Target, a DUF1858 domain-containing protein (possibly one domain of it): MADKITKDMTFFAVMQAYPQSLDVLRKHRLGCVGCMGAQNESLEQGANAHGIDVNALLKDLNDAVA
Starting binder, an 83-residue minibinder: MSLEEVKMFNLYIMMILVEQKEEGEEFSEETIRRVEAIMDEIIDKAGDNMEEALAEFERAMKILGPDYAEVGERLIARYKARQ

Folding the sequences together gives this model.
């Protein structure tokens, strides 16, 4: 089964296409990234900047939109 | 205002609600008033794109969950009452 959300996607693209992602991002402490204008940052870049495991984030995101 | 710009503001409203959401608790009156004020400004500037954007907003809020669906319906009803 192909994943809908990949690490190269921007936060803006993910949030716009998949509203379910907003709560997942909040729980990973990434909710403020969109509020702070980091919408063009990739999921990988944001996760790394915040010390978050991007693979865990991607799993949770894809589970939420499945 | 373009459809893309209206959609960005809709996302901004949703992010405010998500950031302020406490599990098992209702949104504060302060949070509700804040998002209502933003929506009022967007409605005045959205022009022809507002109906499509509101429909997308309502669908997205329902996807987020029942607490968000309820506040989404309240915000949409506010818009319709103004028109």
């Amino acid at each position: 089964m192909a994943d809908k959300i990949t690490k190269d996607m921007t936060f803006f693209a993910v949030m716009q296409a998949y509203p379910q992602s907003l709560d997942v991002l909040r729980k990973h402490r990434l909710g403020c990234v969109g509020c702070m204008g980091a919408q063009n940052e990739s999921l990988e870049q944001g996760a790394n900047a915040h010390g978050i495991d991007v693979n865990a984030l991607l799993k949770d995101l894809n589970d939420a939109v499945a | 205002m373009s459809l893309e710009e209206v959609k960005m503001f809709n996302l901004y409203i949703m992010m405010i609600l998500v950031e302020q959401k406490e599990e098992g608790e209702e949104f504060s009156e302060e949070t509700i008033r804040r998002v209502e004020a933003i929506m009022d400004e967007i409605i005045d500037k959205a022009g022809d794109n507002m109906e499509e954007a509101l429909a997308e907003f309502e669908r997205a809020m329902k996807i987020l969950g029942p607490d968000y669906a309820e506040v989404g319906e309240r915000l949409i009803a506010r818009y319709k009452a103004r028109q």

In the starting complex the binder met the target through two of its helices. From helix 1, binder Met8 and Leu11 lay against target Phe12, with Leu11 also reaching target Met15 and Gln16. Further along, binder Met15 touched target Met15, Leu22 and Gly34, and binder Val18 sat against target Leu22 and Arg26. From helix 3, binder Ala60 and Leu64 both rested on target Pro19, while Ile63 met target Gln20. The target residues involved are themselves in helices, and the surface they form is largely nonpolar, with polar or charged groups at Gln16, Gln20 and Arg26.

The structures and effects described here are computed: they are what a structure prediction model leads one to expect, and real binding may differ. Each variant was built on the running best, meaning the best design so far, and replaced it only if it was predicted to bind better.

## Glu22 to Asp with Glu25 to Gly

Both changes fell in a loop of the binder, where neither glutamate had a lasting contact with the target. The first kept the negative charge on a shorter side chain; the second removed the side chain altogether.

Assuming the binder acquired Glu22 to Asp and Glu25 to Gly, the complex with the target was predicted to be about as stable as before. The running best stayed as it was. The model gave no reliable placement for the new residues, but a small effect is plausible where the old side chains had touched nothing on the target.

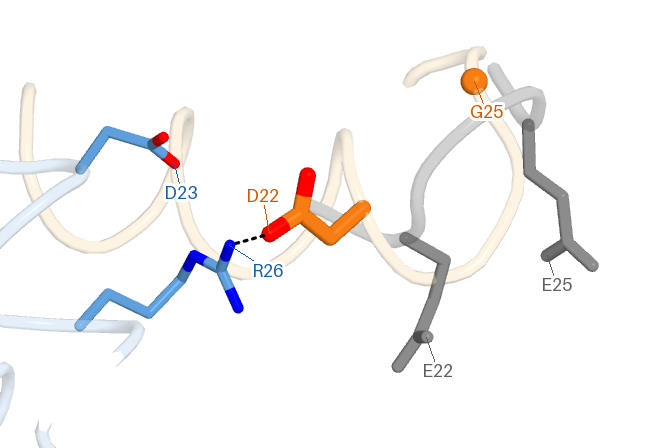
Close-up of Glu22 to Asp and Glu25 to Gly, with the old side chains gray, the new ones orange, and target residues Asp23 and Arg26 blue. In every panel, a dashed line is a polar contact in that particular model; some don't hold up in repeat predictions, and the text doesn't count them.

## Val18 to Ala with Leu64 to Phe

Binder Val18, on helix 1, touched target Leu22 and Arg26. Binder Leu64, on helix 3, rested on target Pro19. One change trimmed a nonpolar side chain; the other swapped a nonpolar side chain for a larger, aromatic one.

Carrying Val18 to Ala and Leu64 to Phe, the binder was modelled to form a weaker interaction with the target than the running best did, so the pair was dropped. No trustworthy new contacts emerged. Alanine may have been too small to fill the place of valine, though the pair does not show which change did the harm.

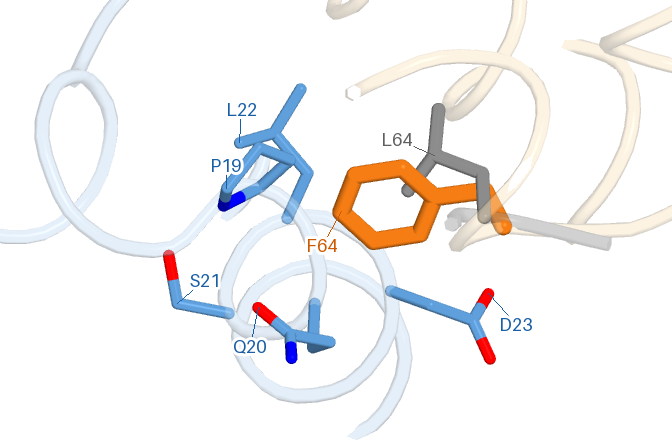
Close-up of Leu64 to Phe, laid onto the earlier design's pose, with target residues Pro19, Gln20, Ser21, Leu22 and Asp23.

## Val18 to Thr with Ala60 to Arg

Val18 was again the contact with target Leu22 and Arg26. Ala60, on helix 3, was a small side chain against target Pro19. Threonine is close to valine in size but carries a hydroxyl; arginine is far larger than alanine and positively charged.

As for Val18 to Thr and Ala60 to Arg, the binder was predicted to end up binding worse, and the running best was kept. The variant's pose was too uncertain to read contacts from. Both changes brought polarity to nonpolar contact points, which may have contributed, but their separate effects are unknown.

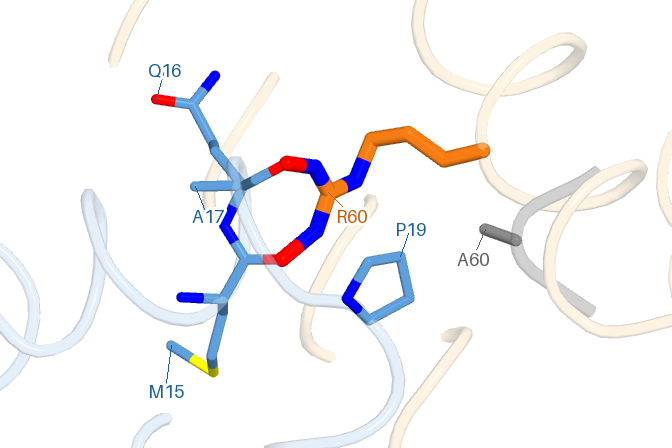
Close-up of Ala60 to Arg, with target residues Met15, Gln16, Ala17 and Pro19.

## Met15 to Ile with Leu64 to Glu

Binder Met15, on helix 1, reached target Met15, Leu22 and Gly34 with a long, flexible side chain. Leu64 was the helix 3 contact with target Pro19. Isoleucine is shorter and branched; glutamate is negatively charged.

Once Met15 to Ile and Leu64 to Glu were in the sequence, affinity was expected to be lower, and neither change was carried forward. The model offered no dependable view of the new contacts. A charged group facing proline is a likely handicap, yet the loss of methionine's reach could matter as much.

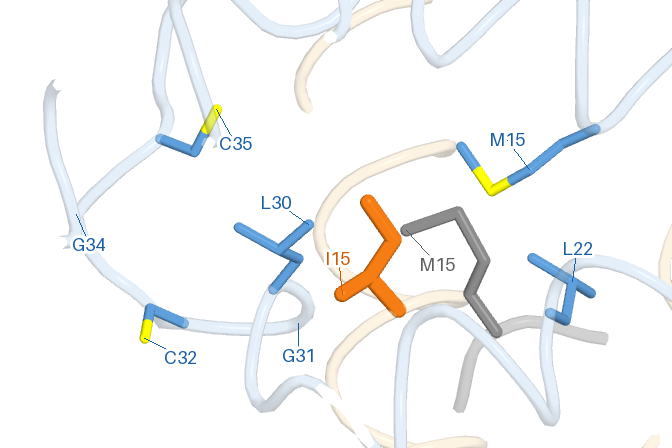
Close-up of Met15 to Ile, with target residues Met15, Leu22, Leu30, Gly31, Cys32, Gly34 and Cys35.

## Lys21 to Leu with Leu64 to Phe

Lys21 sat in the loop after helix 1 and had no lasting contact with the target. Leu64 still rested on target Pro19. The first change replaced a positive charge with a nonpolar side chain; the second repeated the aromatic substitution at position 64, now with a different partner.

The affinity of the Lys21 to Leu and Leu64 to Phe variant, set against the running best, was predicted to come out behind. The running best remained in place. No firm contacts could be assigned to either new residue. Phenylalanine's greater bulk may not have suited the spot beside Pro19, but it had not been tested there alone.

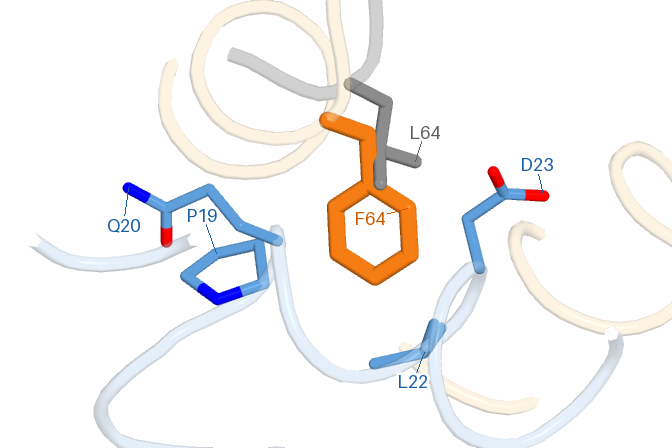
Close-up of Leu64 to Phe, laid onto the earlier design's pose, with target residues Pro19, Gln20, Leu22 and Asp23.

## Val18 to Glu with Ile63 to Val

Val18 touched target Leu22 and Arg26, and Ile63, on helix 3, touched target Gln20. Glutamate would bring a negative charge near Arg26, which is positive, but also near Leu22, which is nonpolar. Valine is simply a slightly smaller relative of isoleucine.

When Val18 to Glu and Ile63 to Val were put into the binder, predicted affinity for the target fell, and the running best was left unchanged. The model did not settle on a believable arrangement. Any attraction to Arg26 evidently did not rescue the pair, perhaps because a charged group suits Leu22 poorly.

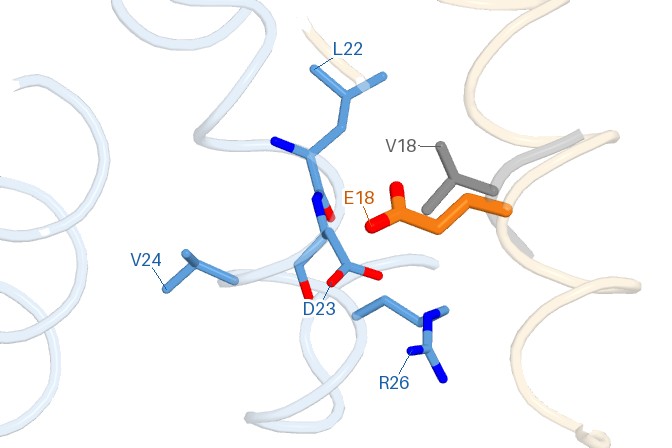
Close-up of Val18 to Glu, laid onto the earlier design's pose, with target residues Leu22, Asp23, Val24 and Arg26.

## Glu4 to Lys with Tyr12 to Gln

Both positions were on helix 1, and neither had a lasting contact with the target. The first change reversed a charge from negative to positive; the second replaced a large aromatic side chain with a smaller polar one.

Assuming the binder acquired Glu4 to Lys and Tyr12 to Gln, the complex with the target was predicted to be more stable. The pair became the new running best. Lys4 now lay against target Phe12, and Gln12 against target Cys35. Elsewhere, Val18 added a contact with target Asp23, and the side chain of binder Arg59 formed a hydrogen bond to the backbone of target Gln16. The new contacts probably helped, but the two changes were not separated.

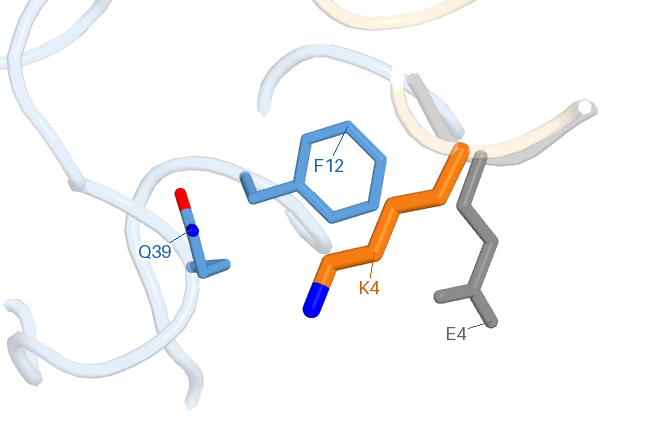
Close-up of Glu4 to Lys, with the old binder laid onto the new pose and target residues Phe12 and Gln39.

## Lys4 to Tyr with Met15 to Phe

Lys4 was the newly gained contact with target Phe12. Binder Met15 now touched target Leu22 and Gly31. Each change put an aromatic ring in place of a long, flexible side chain.

Carrying Lys4 to Tyr and Met15 to Phe, the binder was modelled to form a far weaker interaction with the target than the running best did, and both changes were discarded. No reliable pose was available to show what the rings did. Rigid aromatic bulk may fit less well than a flexible chain at one or both positions.

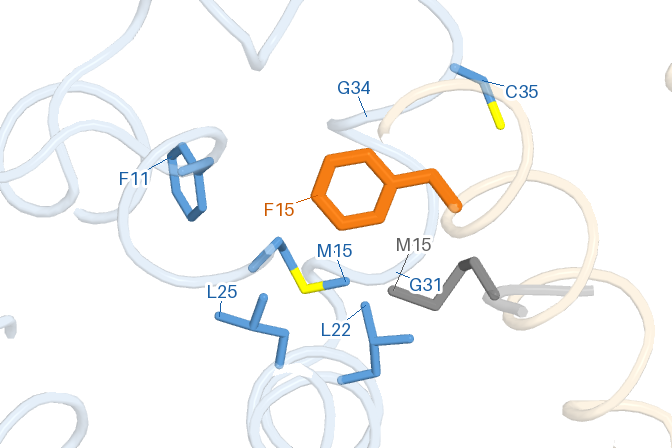
Close-up of Met15 to Phe, with target residues Phe11, Met15, Leu22, Leu25, Gly31, Gly34 and Cys35.

## Lys7 to Thr with Val18 to Tyr

Lys7, on helix 1, touched target Phe12 and Gln16. Val18 touched target Leu22, Asp23 and Arg26. Threonine is much shorter than lysine, while tyrosine is much larger than valine.

As for Lys7 to Thr and Val18 to Tyr, the binder was predicted to end up binding far worse, and the running best held its place. The model found no convincing set of new contacts. Threonine may have been too short to span Phe12 and Gln16, and tyrosine too large for its site; the pair cannot apportion the loss.

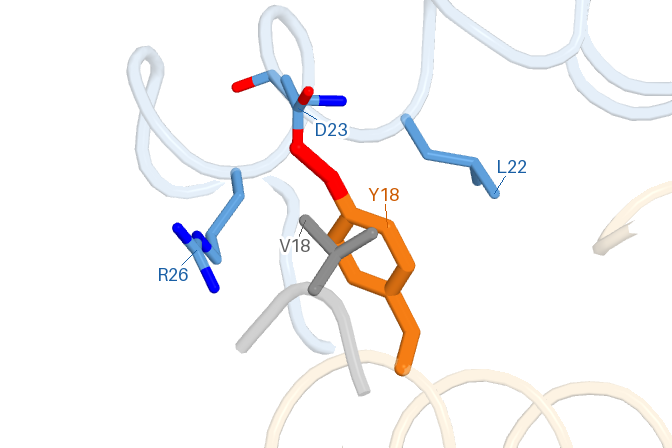
Close-up of Val18 to Tyr, with target residues Leu22, Asp23 and Arg26.

## Ile63 to Tyr

This was a single change. Ile63, on helix 3, now touched both target Pro19 and Gln20. Tyrosine is larger, aromatic and carries a hydroxyl.

Once Ile63 to Tyr was in the sequence, affinity was expected to be far lower, and isoleucine was retained. Here the predicted loss belongs to one substitution. Its contacts could not be resolved with confidence, but the extra bulk was probably hard to accommodate beside Pro19 and Gln20.

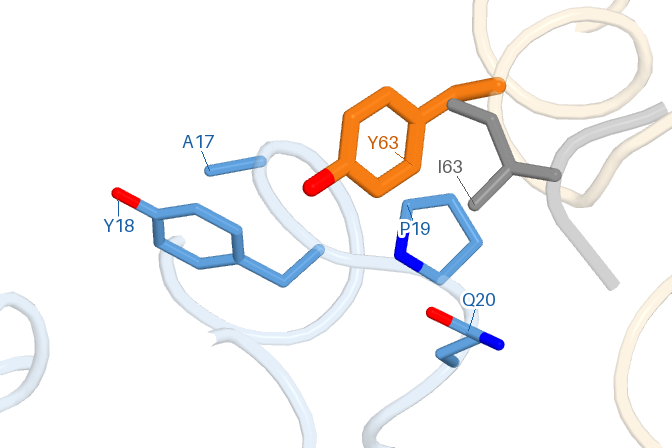
Close-up of Ile63 to Tyr, with target residues Ala17, Tyr18, Pro19 and Gln20.

## Val18 to Phe

Again one residue changed. Val18 touched target Leu22, Asp23 and Arg26, and phenylalanine would remain nonpolar while adding a ring.

The affinity of the Val18 to Phe variant, set against the running best, was predicted to come out far behind, so valine stayed. The new side chain had no dependable placement. Since phenylalanine is nonpolar, size is the likelier problem.

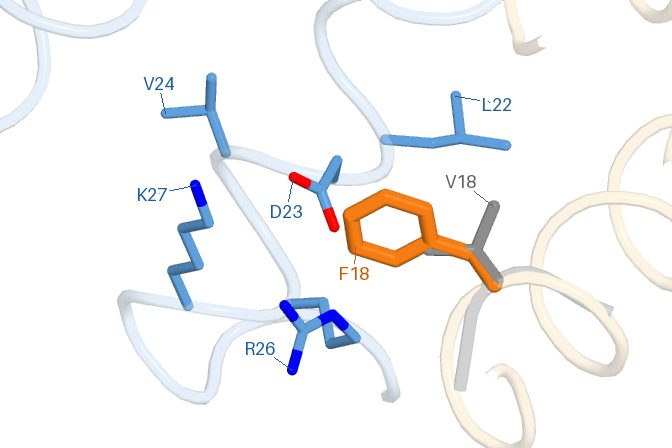
Close-up of Val18 to Phe, laid onto the earlier design's pose, with target residues Leu22, Asp23, Val24, Arg26 and Lys27.

## Val6 to Ile with Ala60 to Ser

Val6, on helix 1, had no lasting contact with the target; Ala60 rested on target Pro19. Isoleucine is slightly larger than valine, and serine adds a hydroxyl to a side chain about the size of alanine.

When Val6 to Ile and Ala60 to Ser were put into the binder, predicted affinity for the target fell sharply, and the running best was unchanged. The model gave no clear pose, and such modest substitutions do not obviously account for so large a loss.

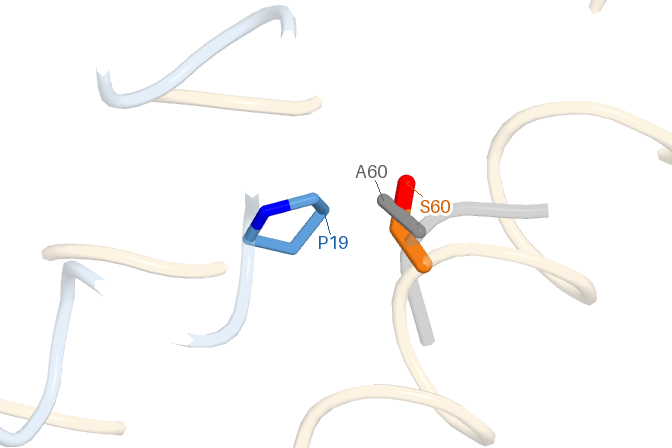
Close-up of Ala60 to Ser, with target residue Pro19.

## Lys7 to Gln with Leu11 to Ile

Lys7 touched target Phe12 and Gln16, while Leu11 touched target Phe12 and Met15. Glutamine is polar but uncharged; isoleucine has the same number of carbons as leucine, branched differently.

Assuming the binder acquired Lys7 to Gln and Leu11 to Ile, the complex with the target was predicted to be more stable, and the pair became the new running best. Gln7 kept both of lysine's contacts. Ile11 kept its two and added target Gln16 and Gln39. Met8 gained contacts with target Met36 and Gln39, and its backbone formed a hydrogen bond to Gln39, while the bond from Arg59 to Gln16 was lost. The broader contact along helix 1 likely outweighed that loss, though credit cannot be divided between the changes.

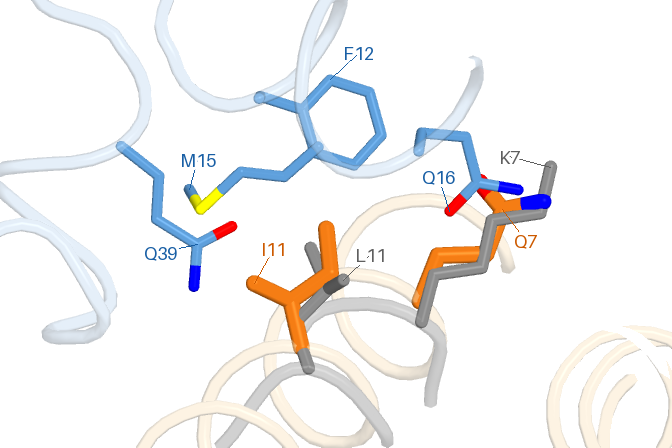
Close-up of Lys7 to Gln and Leu11 to Ile, with target residues Phe12, Met15, Gln16 and Gln39.

## Ala60 to Ser

Serine was tried at position 60 once more, this time alone. Ala60 still rested on target Pro19.

Carrying Ala60 to Ser, the binder was modelled to form a weaker interaction with the target than the running best did, and alanine was kept. Ser60 still touched Pro19, and Arg59 regained its hydrogen bond to the backbone of Gln16. Against that, the Met8 backbone bond to Gln39 disappeared, as did the contacts of Phe9 with target Met36 and of Ile11 with Gln39. A polar hydroxyl beside nonpolar proline may be a poor match, though why contacts on helix 1 were lost is unclear.

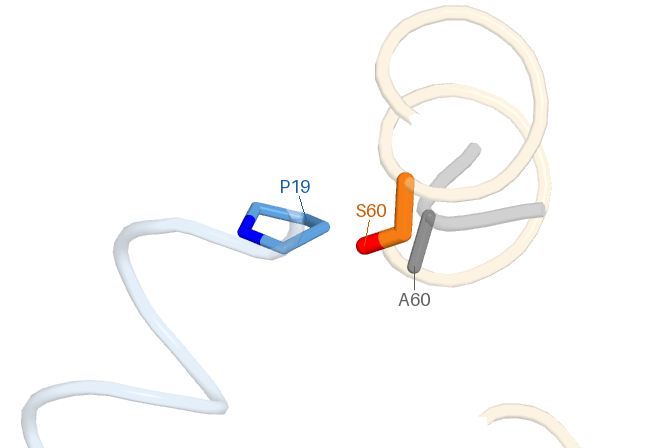
Close-up of Ala60 to Ser, with target residue Pro19.

## Ile43 to Ala

Ile43 was on helix 2 and had no lasting contact with the target. The single change replaced a bulky nonpolar side chain with a small one.

As for Ile43 to Ala, the binder was predicted to end up binding far better, and the variant became the new running best. Ala43 did not touch the target either, so direct contacts do not explain the gain. An indirect effect through the binder's own structure is possible, but nothing here demonstrates it.

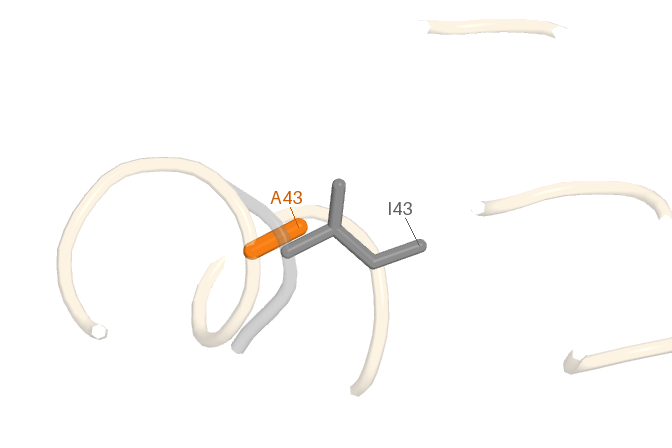
Close-up of Ile43 to Ala, with no target residue close enough to be drawn.

## Glu5 to Ile with Phe9 to Lys

Both residues were on helix 1 near target Met36: Glu5 made only slight contact with it, while Phe9 lay firmly against it. The first change replaced a charge with a nonpolar side chain; the second did the reverse, replacing an aromatic ring with a charged chain.

Once Glu5 to Ile and Phe9 to Lys were in the sequence, affinity was expected to be far lower, and neither was kept. Ile5 and Lys9 had no lasting contact with the target. Met8 lost Met36 and its backbone bond to Gln39, and Ile11 lost Gln39; a new contact between binder Glu22 and target Arg26 did not compensate. Losing the nonpolar ring beside Met36 is a probable cause, but the pair leaves this unproven.

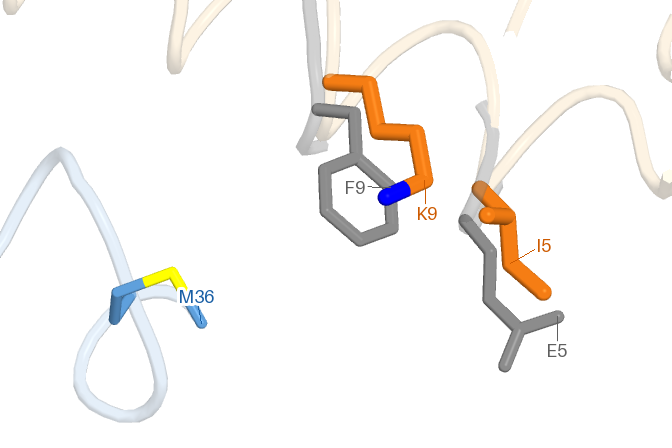
Close-up of Glu5 to Ile and Phe9 to Lys, with target residue Met36.

## The final design

The best design overall was the Ile43 to Ala variant, which also carried Glu4 to Lys, Lys7 to Gln, Leu11 to Ile and Tyr12 to Gln. It was predicted to bind far better than the starting binder.

Final binder: MSLKEVQMFNIQIMMILVEQKEEGEEFSEETIRRVEAIMDEIADKAGDNMEEALAEFERAMKILGPDYAEVGERLIARYKARQ

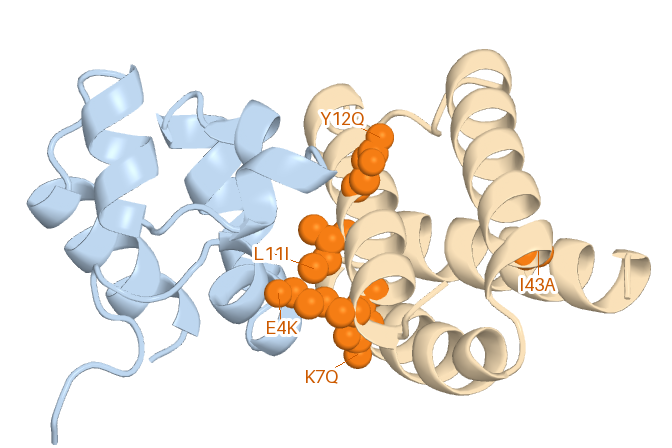
The whole final complex, with the target pale blue, the binder pale orange, and the side chains that differ from the start shown as orange spheres.

## What this target wants from a binder

The predictions favored a mostly nonpolar strip on helix 1, backed by a small patch on helix 3. At the start of helix 1, Lys4 lay against target Phe12 and formed a hydrogen bond to Asn40, while Gln7 spanned Phe12 and Gln16. Long, flexible side chains appear to suit these two positions; tyrosine at 4 and threonine at 7 appeared only in losing pairs. Met8, never varied, met Phe12, Met36 and Gln39. Phe9 covered Met36, where a nonpolar ring looks preferable to lysine, and Ile11 served well among Phe12, Met15, Gln16 and Gln39.

Further along, the predictions favored methionine at 15, facing Leu22, Gly31 and Gly34, although isoleucine and phenylalanine were tested only in pairs. Position 18 gave the most consistent pattern: valine outperformed alanine, threonine, glutamate, tyrosine and phenylalanine in every variant, with phenylalanine tested alone. A medium-sized, nonpolar side chain seems to be what Leu22, Asp23 and Arg26 accept.

On helix 3, the small, nonpolar Ala60 was favored against Pro19, since serine alone was predicted to weaken binding. Ile63 was favored over tyrosine, also tested alone. Leu64 was never improved upon, though phenylalanine and glutamate were tried only alongside other changes. Glu56, with its hydrogen bond to Gln16, and Glu19, beside Arg26, were not varied.

What the predictions advise against is added aromatic bulk at 18 and 63, a hydroxyl at 60 and, less certainly, charge at 9, 18, 60 or 64. They also favor looking beyond the interface: one of the largest predicted gains came from alanine at 43, which touches nothing on the target.